Designing a minibinder against bacterioferritin

The binder covers a stretch of bacterioferritin made of helices and an adjoining loop, where aromatic and aliphatic side chains lie among charged ones. All structures and binding outcomes here come from a predictive model, not from laboratory measurement.

Target sequence: MQGDPDVLRLLNEQLTSELTAINQYFLHSKMQENWGFTELAERTRVESFDEMRHAEAITDRILLLDGLPNYQRIGSLRVGQTLREQFEADLAIEYEVMSRLKPGIIMCREKQDSTSAVLLEKIVADEEEHIDYLETQLALMGQLGEELYSAQCVSRPPS

Starting binder: GKPEAIKELADKLDAALVEQTAYAFEHRLSFEKFFAILDELASIHIFIPAYANSGDSGGVDEFNRRFDEKMADLAKKAEEIRNQ

In silico complex, binder last:
């Protein structure tokens, strides 16, 4: 079925952010694991997998609307060299996503594309959970200091 | 200097990650295959400071050797998929 050009543009803009996030979050996960923060790294890896699922769903929606998914516009990665920098960089992507999707969902419904709106609402809900997690980590880090926060992130040796 | 060399190596590897992501979605690779590719490239990224600092030419040369080896292996895997 033929999709609205503005909806297709929105979906492709979101696809770019999802693809950027997949790479950035995965690389941060590997760095966290290398630093010995195994439980933190697993949570960050799961976030990368969630972005992959979002990218797949958006791709399928674009194709259903007779659009062309654009995989060539992935943004530059912001790779943090400390846990704080990584949380801040990841949070910046999430804030950009929210600033696009909230008005974008309204536009989808104005264009009578409720199915795209529902898809993007599900993505917003997932991203709100990720934002809450990142904000909580940054708040804890501010309260404890980076060294004490990092010490609490060290995983217990396996038995 | 070292900050410029570190940035150049990071930019090169980041571009490769982005390119492999585009490839994976264009060819509908499974999540398992896609994340295996990311893992191979990410394993080099965490060593950029070590390569850049080990010696002016030696560390950068070793990074480039490992990078070229990984890219050649990925290209071979991509060709095998295309020929199936």
């Amino acid at each position: 079925m033929q999709g609205d050009p503005d909806v297709l543009r929105l979906l492709n803009e979101q696809l770019t952010s999802e693809l950027t996030a997949i790479n950035q979050y995965f690389l941060h996960s590997k760095m966290q694991e290398n630093w010995g923060f195994t439980e933190l790294a697993e949570r960050t890896r799961v976030e990368s997998f969630d972005e992959m699922r979002h990218a797949e769903a958006i791709t399928d929606r674009i194709l259903l609307l007779d659009g062309l998914p654009n995989y060539q516009r992935i943004g530059s990665l912001r790779v943090g060299q400390t846990l704080r920098e990584q949380f801040e960089a990841d949070l910046a992507i999430e804030y950009e996503v929210m600033s696009r999707l909230k008005p974008g969902i309204i536009m989808c419904r104005e264009k009578q594309d409720s199915t795209s709106a529902v898809l993007l609402e599900k993505i917003v809900a997932d991203e709100e959970e990720h934002i809450d997690y990142l904000e909580t980590q940054l708040a804890l880090m501010g309260q404890l200091g980076e060294e004490l926060y990092s010490a609490q992130c060290v995983s217990r040796p396996p038995s | 200097g070292k900050p410029e060399a570190i940035k150049e190596l990071a930019d090169k590897l980041d571009a490769a990650l982005v390119e492999q992501t585009a490839y994976a979605f264009e060819h509908r690779l499974s999540f398992e295959k896609f994340f295996a590719i990311l893992d191979e490239l990410a394993s080099i990224h965490i060593f950029i400071p070590a390569y850049a600092n080990s010696g002016d030419s030696g560390g950068v040369d070793e990074f480039n050797r490992r990078f070229d080896e990984k890219m050649a292996d990925l290209a071979k895997k991509a060709e095998e998929i295309r020929n199936q």

Each trial makes substitutions in the reference, the best binder so far, and they carry forward only if the variant ranks higher.

Binder F35 rests against target I22, F26, F49 and M52, and binder L38 against target F26. Does F35V/L38Y make the binder stickier? No, it is predicted to be far less sticky, with no reliable bound arrangement. Shrinking one side chain may leave a hollow while enlarging the other causes crowding.

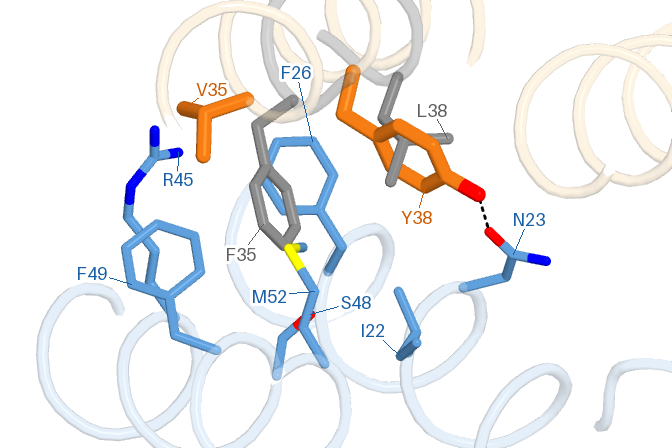
F35V/L38Y near target I22, F26, F49 and M52, with old side chains gray, new ones orange and target residues blue. Dashes in these pictures mark polar contacts in a single prediction; only those that persist from model to model count as bonds in the text.

Binder L17 grazes target N23, L27 and L77, binder F25 nestles among target L19, I22, M52, A55, E56 and Y71, and binder R28 forms a salt bridge with target D60. How does L17D/F25H/R28T compare with the reference in affinity? It falls far short in the prediction, and its placement is uncertain. Lost hydrophobic packing and lost charge pairing could both contribute.

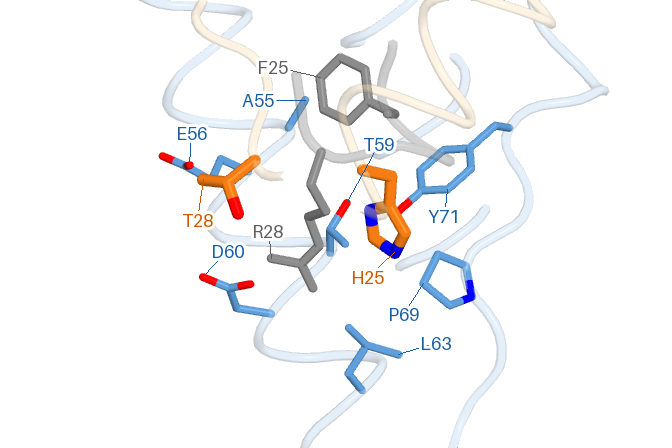
F25H/R28T, overlaid on the earlier design's pose, near target A55, E56, D60 and Y71.

Binder D39 touches target F26 and pairs with target K30, while binder I46 only brushes target M31 and N34. If built, would D39E/I46M beat the reference at binding? Most likely yes, by a large predicted margin, and it becomes the reference. E39 keeps the salt bridge and M46 settles against target M31. Methionine's reach may help, though this trial cannot divide the credit.

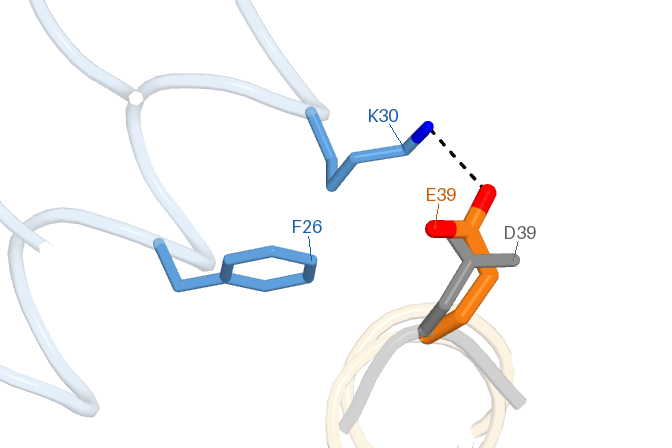
D39E beside target F26 and K30.

Binder F31 lies against target F49, M52, R53 and E56, while binder E39 and A42 meet target K30. Does F31H/E39Y/A42Y make the binder stickier? No, it is modelled as much less sticky, without a dependable pose. Losing the acid and crowding two tyrosines around the lysine are plausible causes.

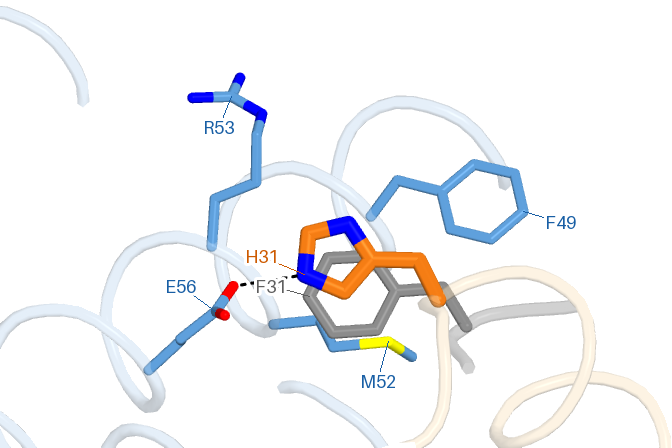
F31H beside target F49, M52, R53 and E56.

Binder R82 has no lasting target contact, unlike F31 on its patch and E39 in its salt bridge. How does the affinity of F31A/E39D/R82K compare? It is predicted to fall far below the reference. D39 still pairs with target K30 and K82 stays free, but A31 reaches only target M52, making the missing ring the likeliest cause.

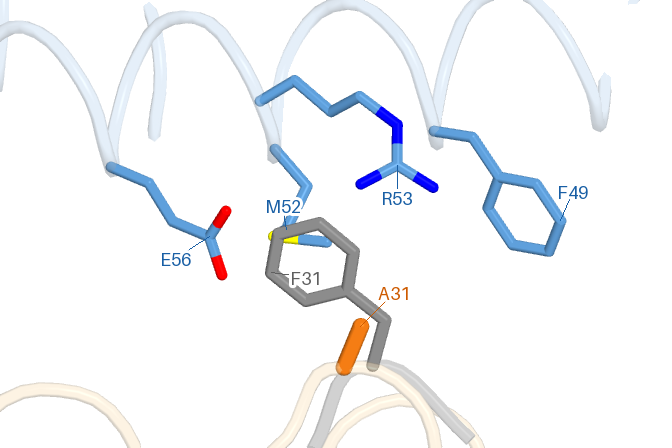
F31A beside target F49, M52, R53 and E56.

Binder L17 sits against target N23, I74 and L77, and binder F31 covers the patch around target M52. Would L17F/F31Y, once built, outbind the reference? Probably not; they are predicted to be about even, so the reference stays. F17 meets target N23, L27 and L77. Y31 loses target F49 but keeps M52 and R53 and hydrogen-bonds to E56, suggesting that either six-membered ring can serve.

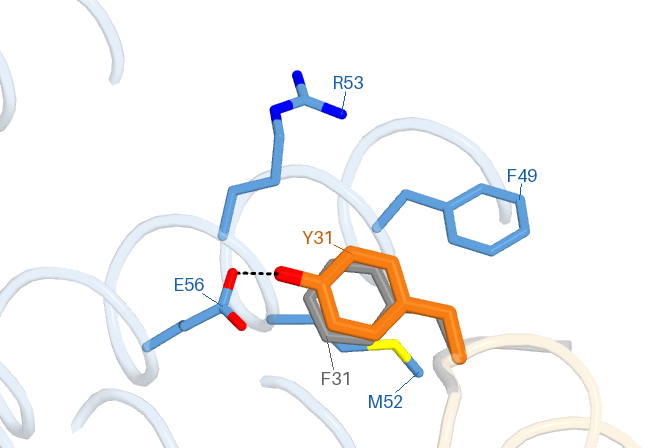
F31Y beside target F49, M52, R53 and E56.

From the binder's loop, R28 pairs with target D60. Does R28S make the binder stickier? No, it is computed to be less sticky. Serine holds no steady contact, presumably lacking both the length and the positive charge to engage that acid.

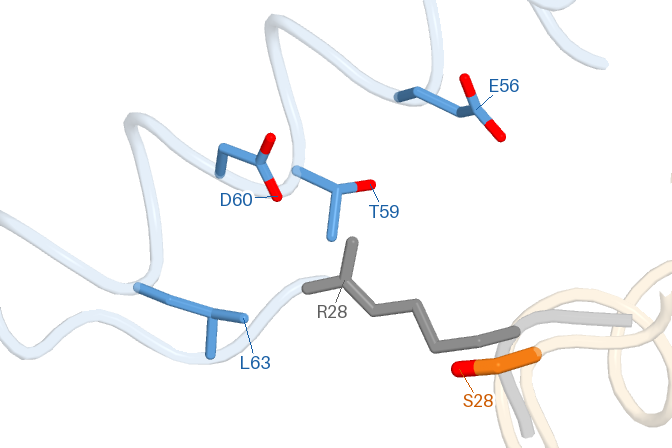
R28S near target E56, T59, D60 and L63.

Binder M46 leans on target M31. How does M46V measure up in affinity? It falls far short of the reference in the model. Valine loses steady contact, and packing against target R45, F49 and I74 thins elsewhere. A short, branched side chain apparently cannot span the gap.

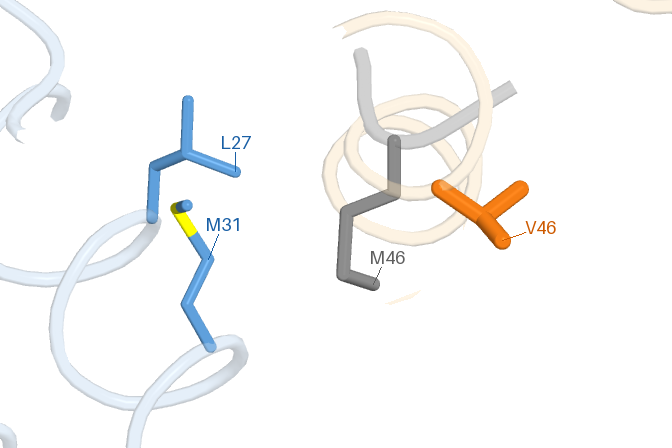
M46V near target L27 and M31.

Binder F31 spans target F49, M52, R53 and E56, and binder F34 touches target I22 and M52. Assuming F31L/F34W were built, would it bind better? Probably not; it is expected to fall well short. Each new side chain holds only target M52, suggesting that shape matters here as well as hydrophobicity, though neither substitution is tested alone.

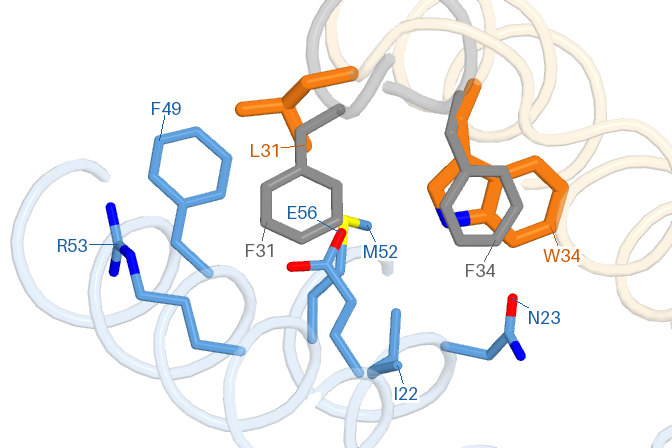
F31L/F34W near target I22, F49, M52, R53 and E56.

Binder E39 forms a salt bridge with target K30. Does E39Q make the binder stickier? No, the prediction is far less sticky, with no trustworthy placement. Glutamine is close in size but neutral, which points to the negative charge as the important feature.

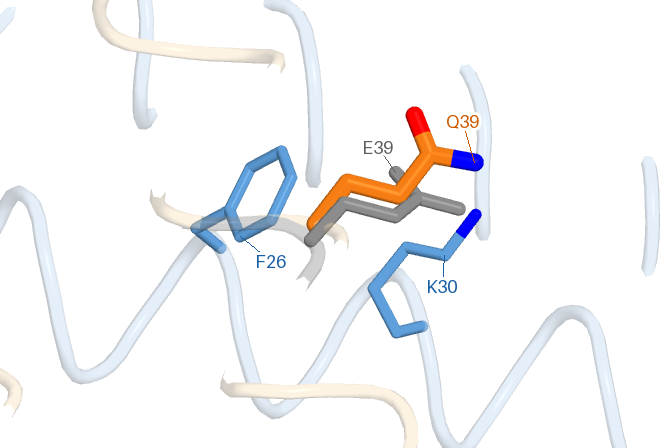
E39Q beside target F26 and K30.

Binder D14 has no steady partner, binder L17 touches target N23, I74 and L77, and binder E39 pairs with target K30. How does D14Q/L17R/E39D compare in affinity? It is predicted to outperform the reference and takes its place. Q14 hydrogen-bonds to the backbone of target I74 and G75, R17 lies along target N23 and L77, and D39 keeps the salt bridge while touching target F26. The amide's grip on the loop may explain the gain, but its effect is not isolated.

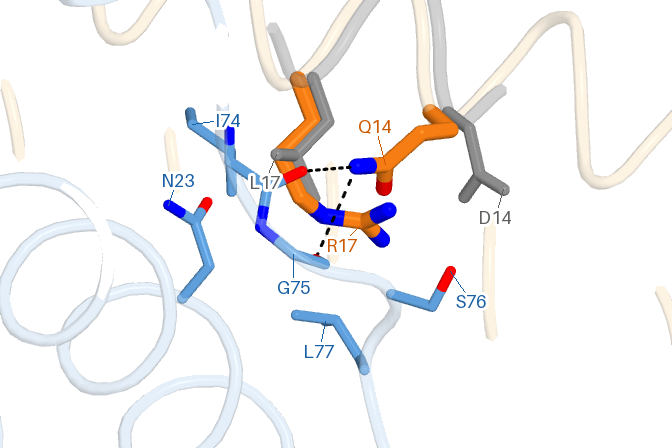
D14Q/L17R near target N23, I74, G75 and L77.

Binder Q14 holds that backbone, binder F34 touches target I22 and M52, and binder F35 meets target F26, R45, F49 and M52. If made, would Q14R/F34Y/F35I beat the reference? Probably not; its computed binding is far worse and its pose uncertain. Disturbed hydrogen bonding or aromatic packing could be responsible.

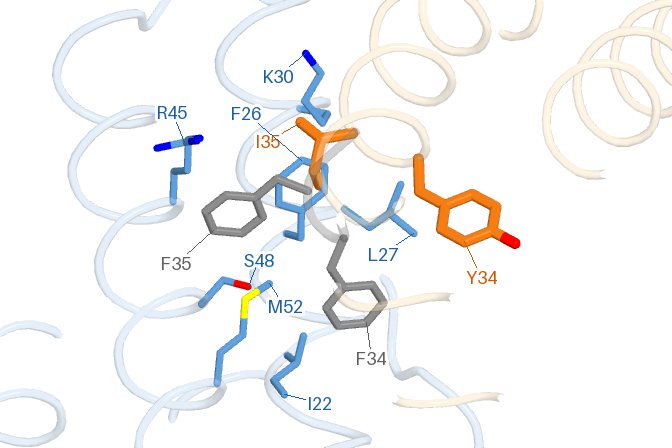
F34Y/F35I, overlaid on the earlier design's pose, near target I22, F26, R45 and M52.

Binder L9 makes no lasting target contact, while binder R17 rests on target N23 and L77. Does L9Q/R17I make the binder stickier? No, it is predicted to be about equally sticky and is not kept. Q9 remains unengaged and I17 has the same partners as arginine, so positive charge seems unnecessary there.

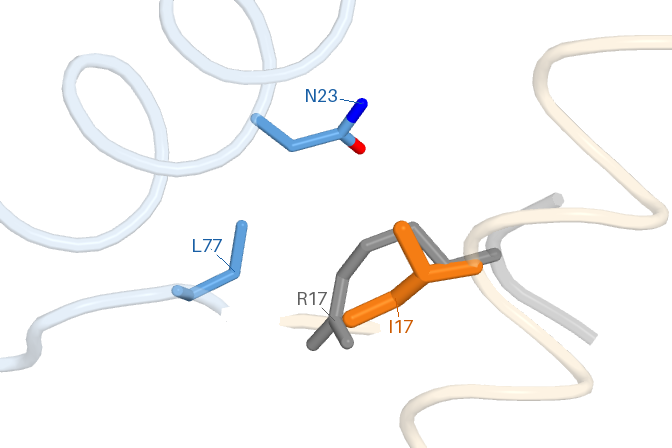
R17I beside target N23 and L77.

With binder M46 against target M31, how does M46I compare in affinity? It falls short of the reference in the prediction. Isoleucine meets target K30 instead, supporting the idea that a long, unbranched chain best reaches the target's methionine.

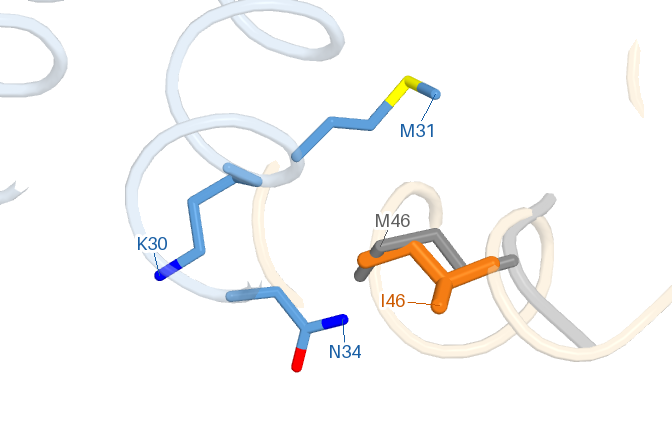
M46I near target K30, M31 and N34.

Binder T21 touches target L19 and I74 and hydrogen-bonds to target N23, while binder R28 pairs with target D60. Would T21M/R28Y bind better if built? Probably not; it is modelled as far weaker. M21 retains only target I74, and Y28 merely skims target L63. Losing both polar anchors is the likely reason.

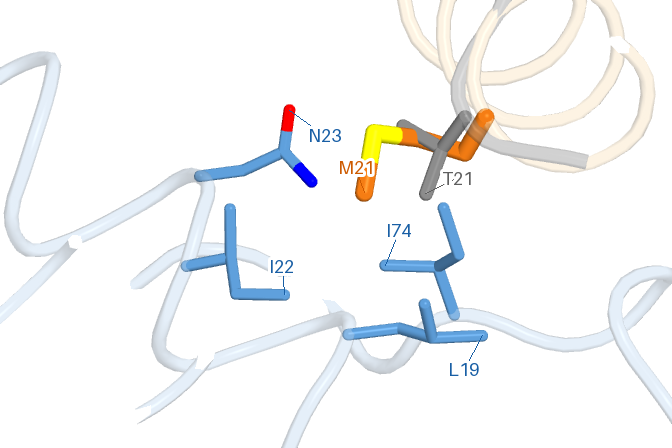
T21M near target L19, I22, N23 and I74.

Binder P49, in the second helix, has no steady target partner. Does P49L make the binder stickier? Yes, it is predicted to be stickier and becomes the reference. L49 presses against target M31, binder M46 gains target N34, and binder N53 hydrogen-bonds to target Q81, although binder H45 loses target V79. Leucine adds hydrophobic surface, and removing proline may also steady the helix.

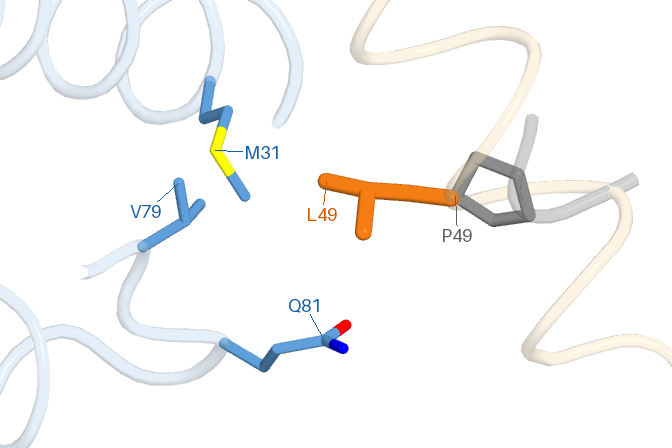
P49L near target M31, V79 and Q81.

Binder T21 meets target L19, N23 and I74, while binder M46 now spans target L27, K30, M31 and N34. How does T21H/M46V compare in affinity? It is predicted to fall short of the reference. H21 keeps threonine's contacts, including the hydrogen bond, and adds target I22, but binder F25 shifts off target L19 and I22. V46 only grazes target L27 and M31, which may explain the decline and leaves histidine's own effect unclear.

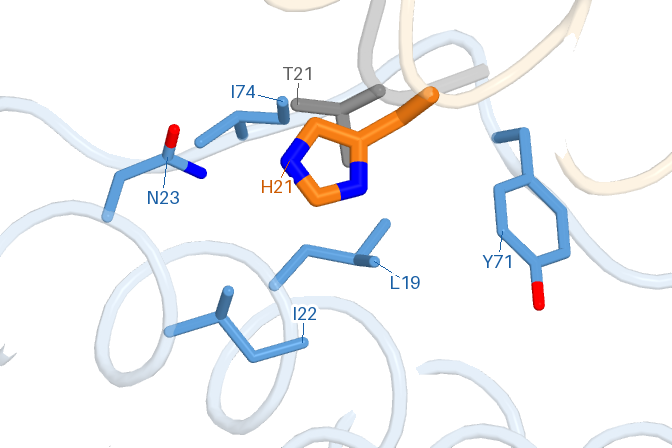
T21H near target L19, I22, N23, Y71 and I74.

The best design overall carries D14Q/L17R/I46M/P49L, with position 39 back at aspartate. It is predicted to bind far better than the start, through a confidently modelled interface.

Final binder: GKPEAIKELADKLQAARVEQTAYAFEHRLSFEKFFAILDELASIHMFILAYANSGDSGGVDEFNRRFDEKMADLAKKAEEIRNQ

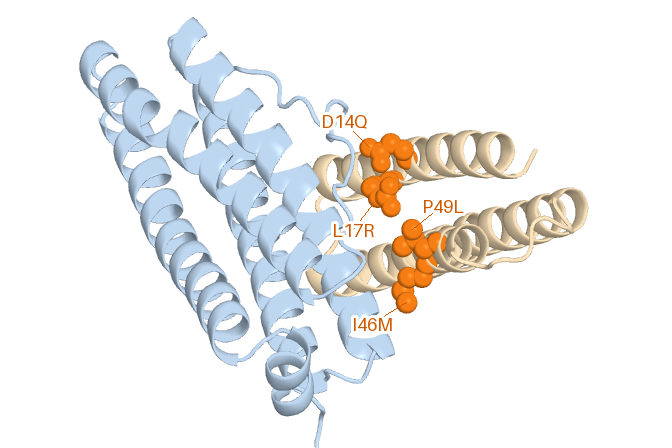
The final complex, with the target pale blue, the binder pale orange and side chains that differ from the start as orange spheres.

What does this target want from a binder? The predictions favor an aromatic core of binder F25, F31, F34 and F35 over the surface around target I22 and M52, with tyrosine apparently tolerated at 31. They favor flanking charges: arginine at binder 28 for target D60, and either acid at binder 39 for target K30.

At the edges, they favor methionine at binder 46 and leucine at binder 49 against target M31. Hydrogen bonds from binder Q14 to the target's loop and from binder T21 to target N23 also appear useful, while binder 17 seems to accept varied hydrophobic residues or arginine. The predictions argue against removing either salt bridge or putting valine or isoleucine at 46 and, on the evidence of combined substitutions, against shrinking the core rings.